# Nanobody mutants against toxin CcdB

The target is toxin CcdB from Pantoea.

Target sequence: MQFDVYSHKNGKKYPYLVEVQSYLIDTPGRLMVAPLALPGEFVGSGELYPEVLVNGSKYRVVTTDIASVPVKALGDKVGDVSQYEAAIKNAIFRLFWGF

Starting nanobody (both chains are numbered sequentially): QVQLVESGGGLVQAGGSLRLSCAASGSIANVISMGWYRQAPGKQRELVAAINRRGIIYYADSVKGRFTLSRDNAKNTVYLQMNSLKPEDTAVYYCNVFDYRDYWGQGTQVTVSS

This is the structural model for those sequences.
């Protein structure tokens, strides 16, 4: 479901991925995700890279690294960041529409 | 490098109007967008309205038809005309300038009483 957080089975750079794709859009075998980075491991800031809490820990949504991943590369669901929907949508909007 | 001066907040009754202004100065030649965010107590900051370099204006759904953003390029100033104000519009309003970095004004309180 959109804004669910998954572990990344083969991820070396970012431990978690957030689903940013609407469940209404079917893309068999693939899913659009944004990585989550620990603040100390990522230098981006501001509204382009929103802060979210996942199980009490802070992460930044790496909006500029949004990508399609194979569904098979997703591990377990580890959280949900739907409470940050407005901030994440704003960051995506900012990236793709230039605001 | 960018300085923002906000004005125009205050207390109004529901159905009333306010006009916010934000003047930008400094290194503003490469600004991508200017606009307004707001933050109510206990909520995340949300985009209200913004104008980008191409002159395209965005409005949040909650304010469309009631708020009007305009820009005076000669003064590097944006204005937010807020009409038909509702209690849910109560928030601190922040001017924002974006040039890959976010610059924020100090914020101005808007309070809409019922």

All structures and binding effects described here come from computational prediction, not laboratory measurement.

## 1. Y58S+D102E

With Y58S+D102E, the complex is predicted to be less stable than with the starting nanobody, which remains the current lead. Binder Tyr58 (CDR2) normally rests against target Phe93 and Phe99, while Asp102 (CDR3) forms a salt bridge with target Arg94 and hydrogen-bonds to the Glu47 backbone. The mutant cannot be placed reliably. Serine removes a ring and glutamate extends the charge outward, and either could be responsible.

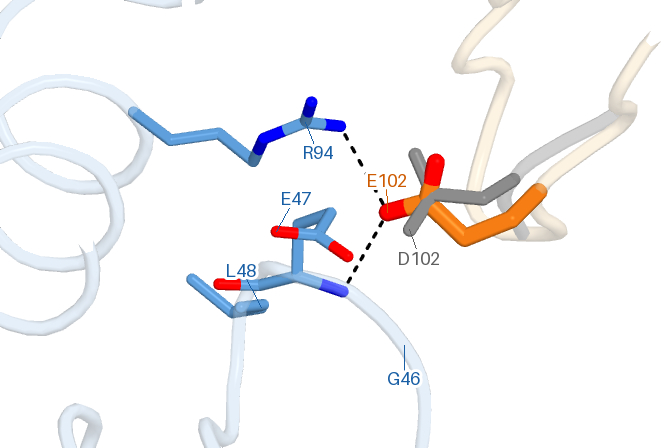
D102E near target Glu47 and Arg94, with the old side chain gray, the new one orange and target residues blue. Here and below, any dashes link polar atoms that lie close in one sampled model; the text follows the consensus of the predictions, so the two can differ.

## 2. I51K+D102Q

The binder bearing I51K+D102Q is predicted to underperform the current lead by a wide margin. No dependable binding mode emerges. Glutamine lacks the charge that pairs binder Asp102 with target Arg94. Binder Ile51 only grazes target Phe99, but this position usually faces the nanobody core, where lysine could disturb the fold.

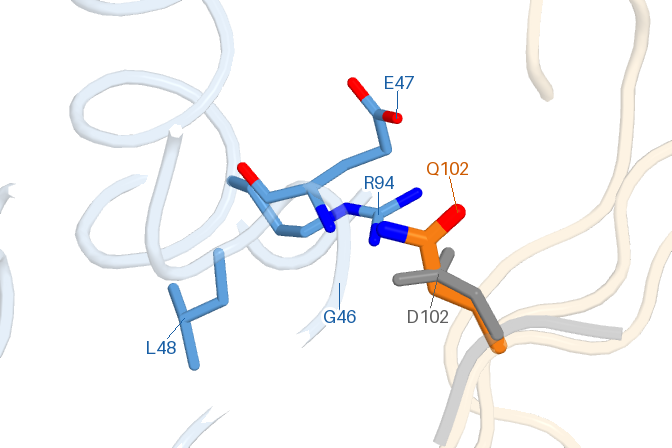
D102Q, overlaid on the earlier pose, near target Glu47 and Arg94.

## 3. N96D+D102E

According to the prediction, the N96D+D102E mutant binds worse than the current lead. Binder Asn96 and Asp102 both engage target Arg94, the former through a hydrogen bond. Two acids might seem to suit an arginine, yet the mutant's placement is uncertain. Crowding negative charge near target Glu47 or altering the salt-bridge geometry may be the cost.

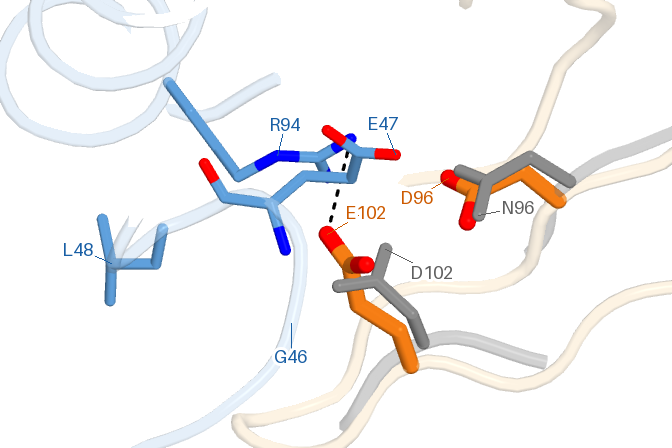
N96D+D102E near target Glu47 and Arg94.

## 4. I51R+N52S

Assuming the binder acquires I51R+N52S, the complex is expected to be far less stable. Binder Asn52 lies against target Phe99, which the shorter serine may not reach, and position 51 again trades a hydrophobic side chain for a charged one. Without a trustworthy pose, both explanations remain tentative.

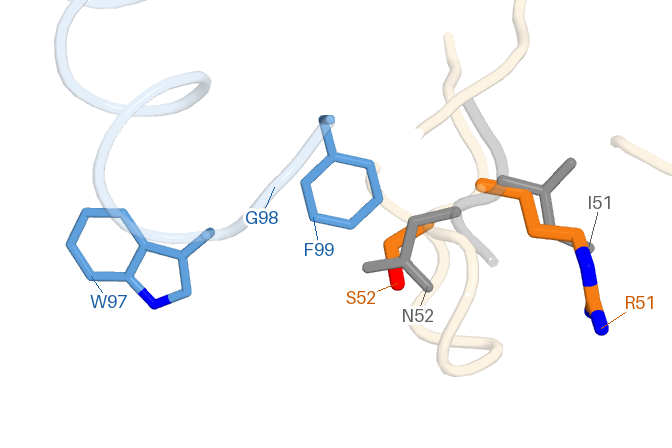
I51R+N52S, overlaid on the earlier pose, near target Trp97, Gly98 and Phe99.

## 5. R54G+F98W

The R54G+F98W mutant outperforms the current lead in the prediction and replaces it. Binder Phe98 in CDR3 contacts target Arg94 and Phe99. Tryptophan keeps both and also reaches target Leu48 and Gly98, so the larger ring plausibly fills the site better. Binder position 54 makes no lasting contact before or after, although glycine could help by relaxing CDR2.

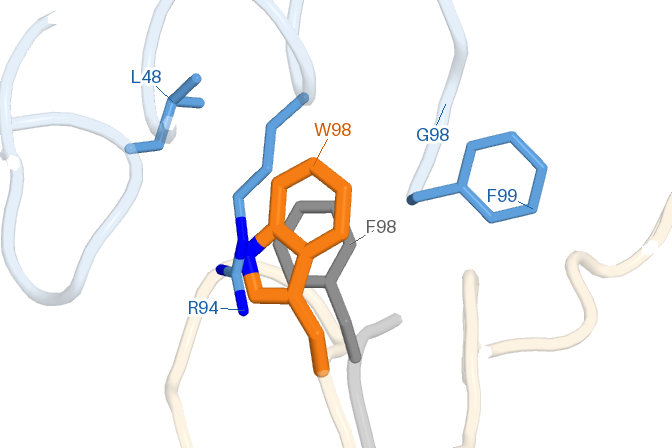
F98W among target Leu48, Arg94, Gly98 and Phe99.

## 6. N52V+W98Y

The N52V+W98Y mutant is predicted to bind far worse than the current lead. Valine at binder position 52 touches target Gly98 and Phe99 but cannot make the hydrogen bond that Asn52 offers to the target Trp97 backbone. Binder Tyr98 retains only target Arg94 among the tryptophan's partners. Binder Tyr37, Leu47 and Asn96 also lose contacts with the target helix, suggesting a broader loosening.

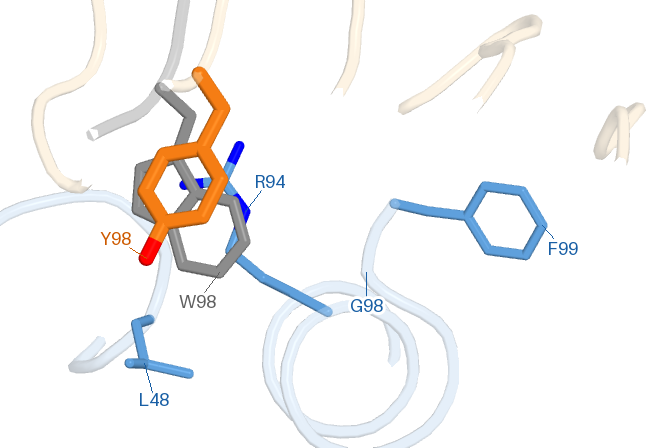
W98Y among target Leu48, Arg94, Gly98 and Phe99.

## 7. Y58N+R101E

With Y58N+R101E, the modelled complex is about as stable as before, and the current lead is kept. Binder Asn58 still meets target Phe93 and Phe99, so a ring appears dispensable here. Binder position 101 has no persistent contact with either charge. Elsewhere, binder Ile32, Tyr37 and Gln44 gain contacts while Leu47 and Asp102 lose packing, changes that may offset each other.

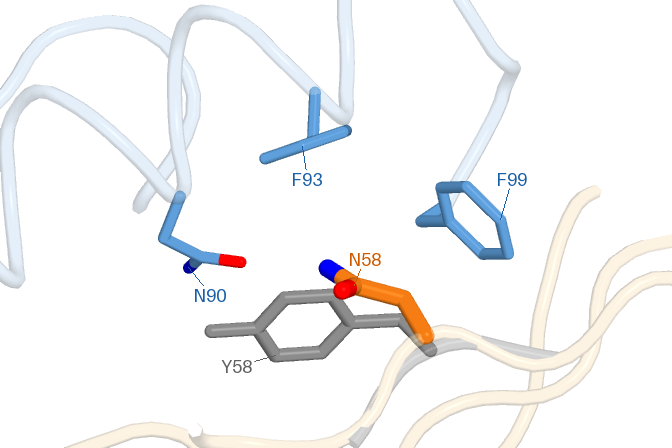
Y58N near target Asn90, Phe93 and Phe99, with the old binder overlaid on the new pose.

## 8. Y58W+D102S

The binder bearing Y58W+D102S is computed to underperform the current lead. Binder Trp58 reaches the same target phenylalanines as tyrosine. Ser102 hydrogen-bonds to target Glu47 and avoids aspartate's repulsion from it, but gives up the salt bridge to target Arg94. Binder Arg45 and Trp104 also release target Glu47. The lost ion pairs probably outweigh the relief.

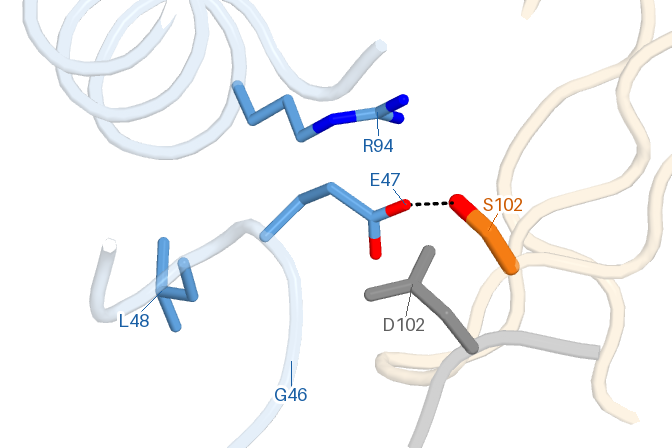
D102S near target Glu47 and Arg94.

## 9. I56L+Y58N

According to the prediction, the I56L+Y58N mutant binds better, making it the current lead. Binder Leu56 stays against target Phe99, and Asn58 against Phe93 and Phe99. As in mutant 7, binder Ile32, Tyr37 and Gln44 gain target Gly98, Glu47 and Tyr84, respectively, while binder Leu47 and Asp102 lose packing. That shared shift likely follows from Y58N. The different outcome could reflect a better fit of leucine or the absence of R101E.

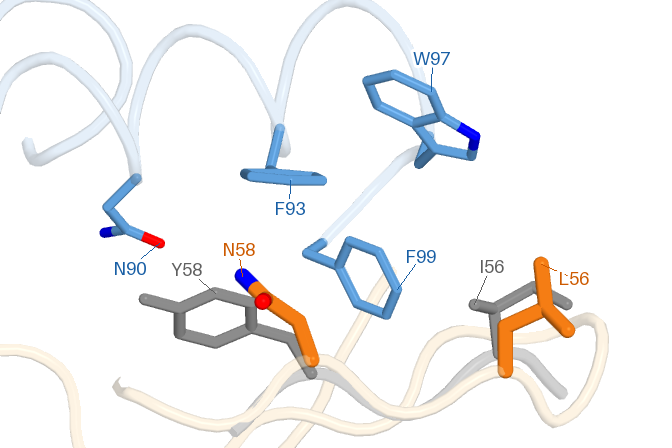
I56L+Y58N near target Phe93, Trp97 and Phe99, with the old binder overlaid on the new pose.

## 10. I32H+N52R

Assuming the binder acquires I32H+N52R, the complex is predicted to be much less stable. In CDR1, histidine largely loses the contact that binder Ile32 makes with target Gly98. Binder Arg52 preserves the hydrogen bond to the target Trp97 backbone and touches Gly98 and Phe99. However, binder Ala50 separates from target Phe99 and binder Trp98 from target Leu48, perhaps because the bulkier residues displace the target's tail.

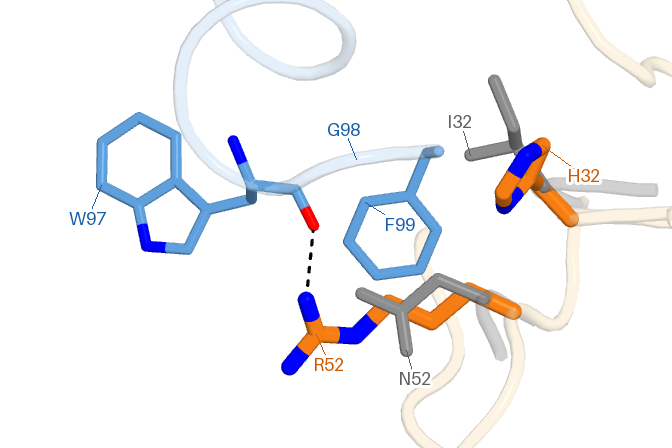
I32H+N52R near target Trp97, Gly98 and Phe99.

## 11. A50F+L56I

The A50F+L56I mutant falls far below the current lead in the prediction. Binder Ala50 and Leu56 both border target Phe99, and the mutant yields no reliable pose. Because isoleucine is accommodated at position 56 in earlier designs, the likelier culprit is the new phenylalanine, which may occupy space the target's ring needs.

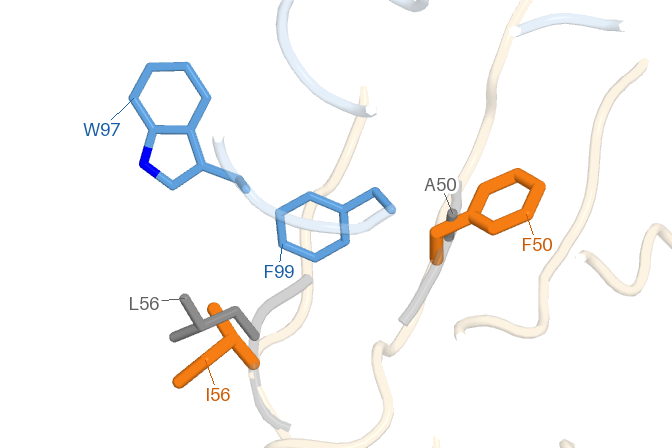
A50F+L56I near target Trp97 and Phe99.

## 12. L56Y+D102S

The L56Y+D102S mutant is predicted to bind far more weakly than the current lead. Unlike leucine, binder Tyr56 scarcely reaches target Phe99. Ser102 hydrogen-bonds to target Glu47 but again forfeits the Arg94 salt bridge. Binder Asn52 gains a bond to the target Gly98 backbone, whereas Ser33 loses its bond to the Phe99 backbone, and Tyr37 and Gln44 lose packing. Both ends of the interface appear weakened.

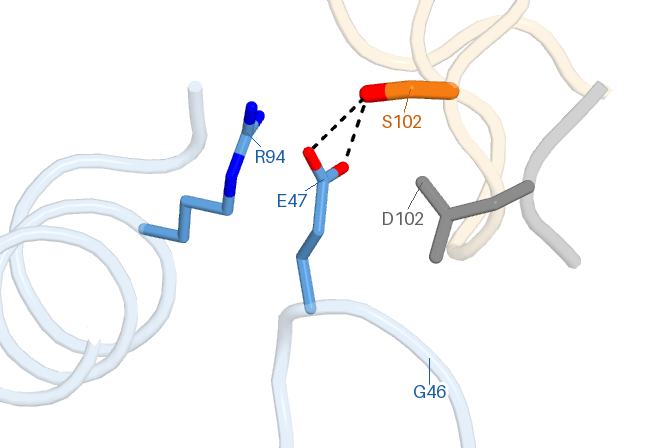
D102S near target Gly46, Glu47 and Arg94.

## 13. A50V+D102S

With A50V+D102S, the complex is expected to be far less stable. Binder Val50 still touches target Phe99. Binder Ser102 and Trp98 hydrogen-bond to target Glu47, and binder Asn52 and Tyr100 also gain contacts. These apparently cannot offset the missing salt bridge to target Arg94, the detachment of binder Tyr37 and Gln44 from Glu47, Asn90 and Tyr84, or any crowding by valine.

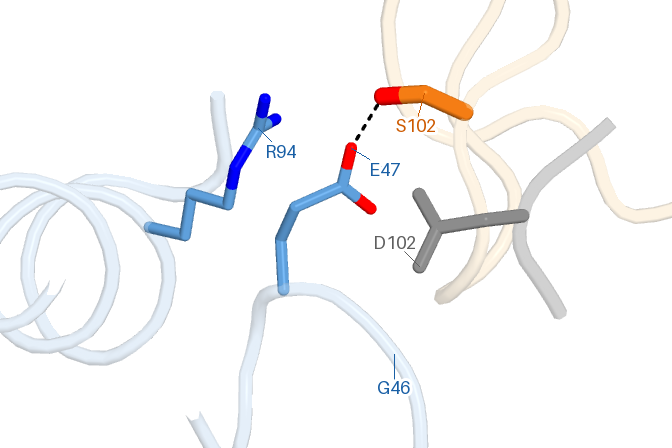
D102S beside target Glu47 and Arg94.

## 14. W98Y+Y100G

The binder bearing W98Y+Y100G is predicted to outperform the current lead and takes its place. The contacts do not explain this. Binder Tyr98 keeps only target Arg94, binder Tyr37 and Asn96 lose their hydrogen bonds to that arginine, and Ala50 leaves target Phe99. Binder position 100 has no stable contact either way, but glycine may let CDR3 adopt a more favorable shape. Since W98Y also occurs in mutant 6, its value may depend on the accompanying mutations.

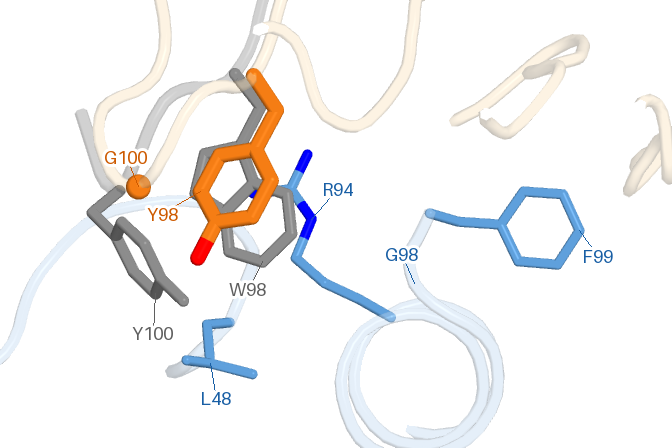
W98Y+Y100G near target Leu48, Arg94, Gly98 and Phe99.

## 15. I32K+Y98F

According to the prediction, the I32K+Y98F mutant binds worse than the current lead. Binder Phe98 lies against target Arg94 as tyrosine does, and binder Tyr37 and Asn96 recover their hydrogen bonds to it. Binder Lys32, like histidine earlier, makes little contact with target Gly98. That loss is the more visible explanation, although the missing tyrosine hydroxyl may also matter.

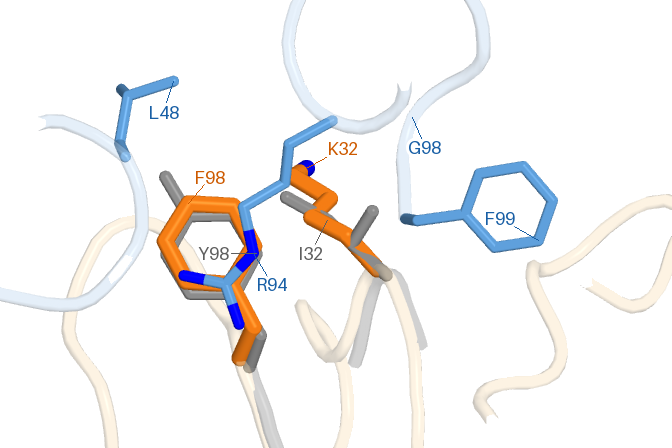
I32K+Y98F near target Arg94, Gly98 and Phe99.

## 16. S33N+I51M

Assuming the binder acquires S33N+I51M, the modelled complex is much less stable. Binder Asn33 keeps serine's interactions with target Phe99 and adds a hydrogen bond to the Gly98 backbone. Binder Ala50 and Asn52 gain packing, while Met51 loses only a marginal contact with target Phe99. The contacts leave the decline unexplained, though strain within the binder is possible.

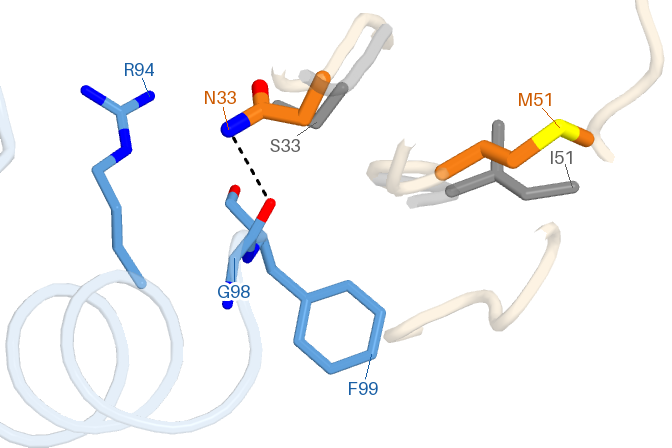
S33N+I51M near target Arg94, Gly98 and Phe99.

## 17. I57L+Y98R

The I57L+Y98R mutant is predicted to underperform the current lead severely. Binder position 57 remains at the fringe of target Phe99. Binder Arg98 hydrogen-bonds to the Phe99 backbone but puts positive charge beside target Arg94, where a ring previously lay. Repulsion may explain why, despite gains elsewhere, binder Ile32 leaves target Gly98, and binder Ser33 and Asp102 lose their bonds to the target backbone.

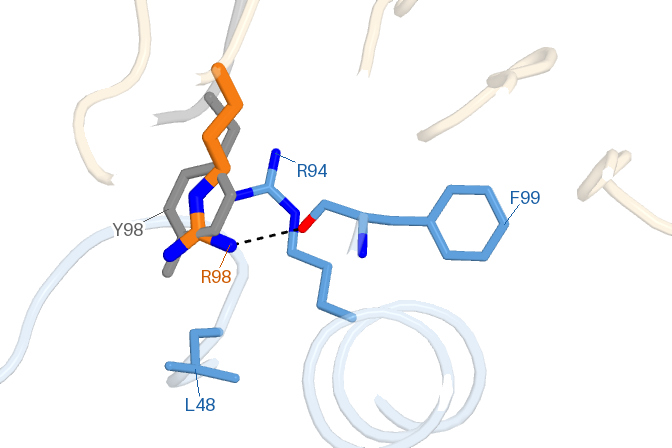
Y98R near target Leu48, Arg94 and Phe99.

## 18. N96T+Y98D

The N96T+Y98D mutant is computed to bind far worse than the current lead. Binder Asn96 only brushes target Arg94 in the lead, whereas Tyr98 lies against it. Aspartate offers a complementary charge, yet no convincing pose results. Position 98 may need a ring more than a charge, although threonine at position 96 could also contribute.

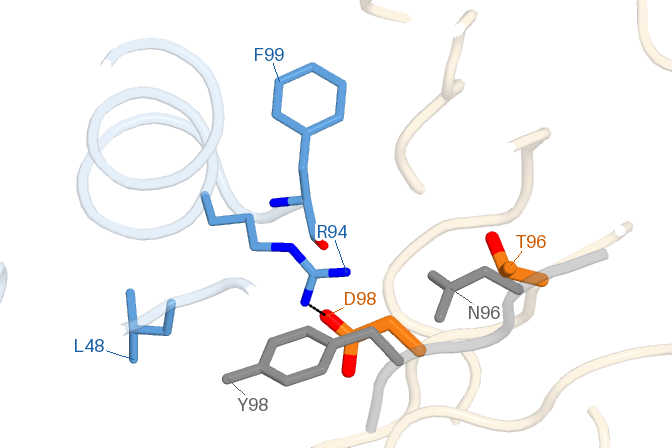
N96T+Y98D near target Leu48, Arg94 and Phe99.

## Final design and preferences of the target

Mutant 14 is the best design overall. It carries R54G, I56L, Y58N, F98Y and Y100G relative to the starting nanobody and is predicted to bind far better, with a confidently modelled interface.

Final sequence: QVQLVESGGGLVQAGGSLRLSCAASGSIANVISMGWYRQAPGKQRELVAAINRGGLINYADSVKGRFTLSRDNAKNTVYLQMNSLKPEDTAVYYCNVYDGRDYWGQGTQVTVSS

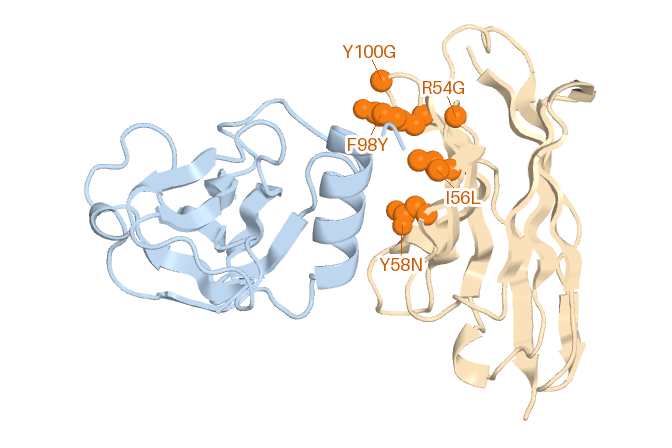
The final complex, with the target pale blue, the binder pale orange and side chains differing from the start as orange spheres.

Because mutations come in pairs, individual preferences are inferences. The predictions favor a binder that cradles the target's C-terminal tail. Binder Ser33 and Asn52 hydrogen-bond to its backbone, aliphatic Ile32 covers target Gly98, and Leu56 and Asn58 flank target Phe99, with Asn58 also meeting Phe93.

At target Arg94, the predictions favor an aromatic residue at binder position 98 and aspartate at 102, which also bonds to the target Glu47 backbone. The framework extends the interface: binder Tyr37, Leu47 and Trp104 cover target Asn90 and Glu47, Gln44 meets target Glu51 and Tyr84, and Asp61 pairs with target Lys89. Glycine suits the non-contacting binder positions 54 and 100.

The predictions argue against enlarging binder Ala50 or Ser33, placing charge at position 98, and replacing Ile32, Ile51, Asn52, Asn96 or Asp102, even where the substitute adds contacts.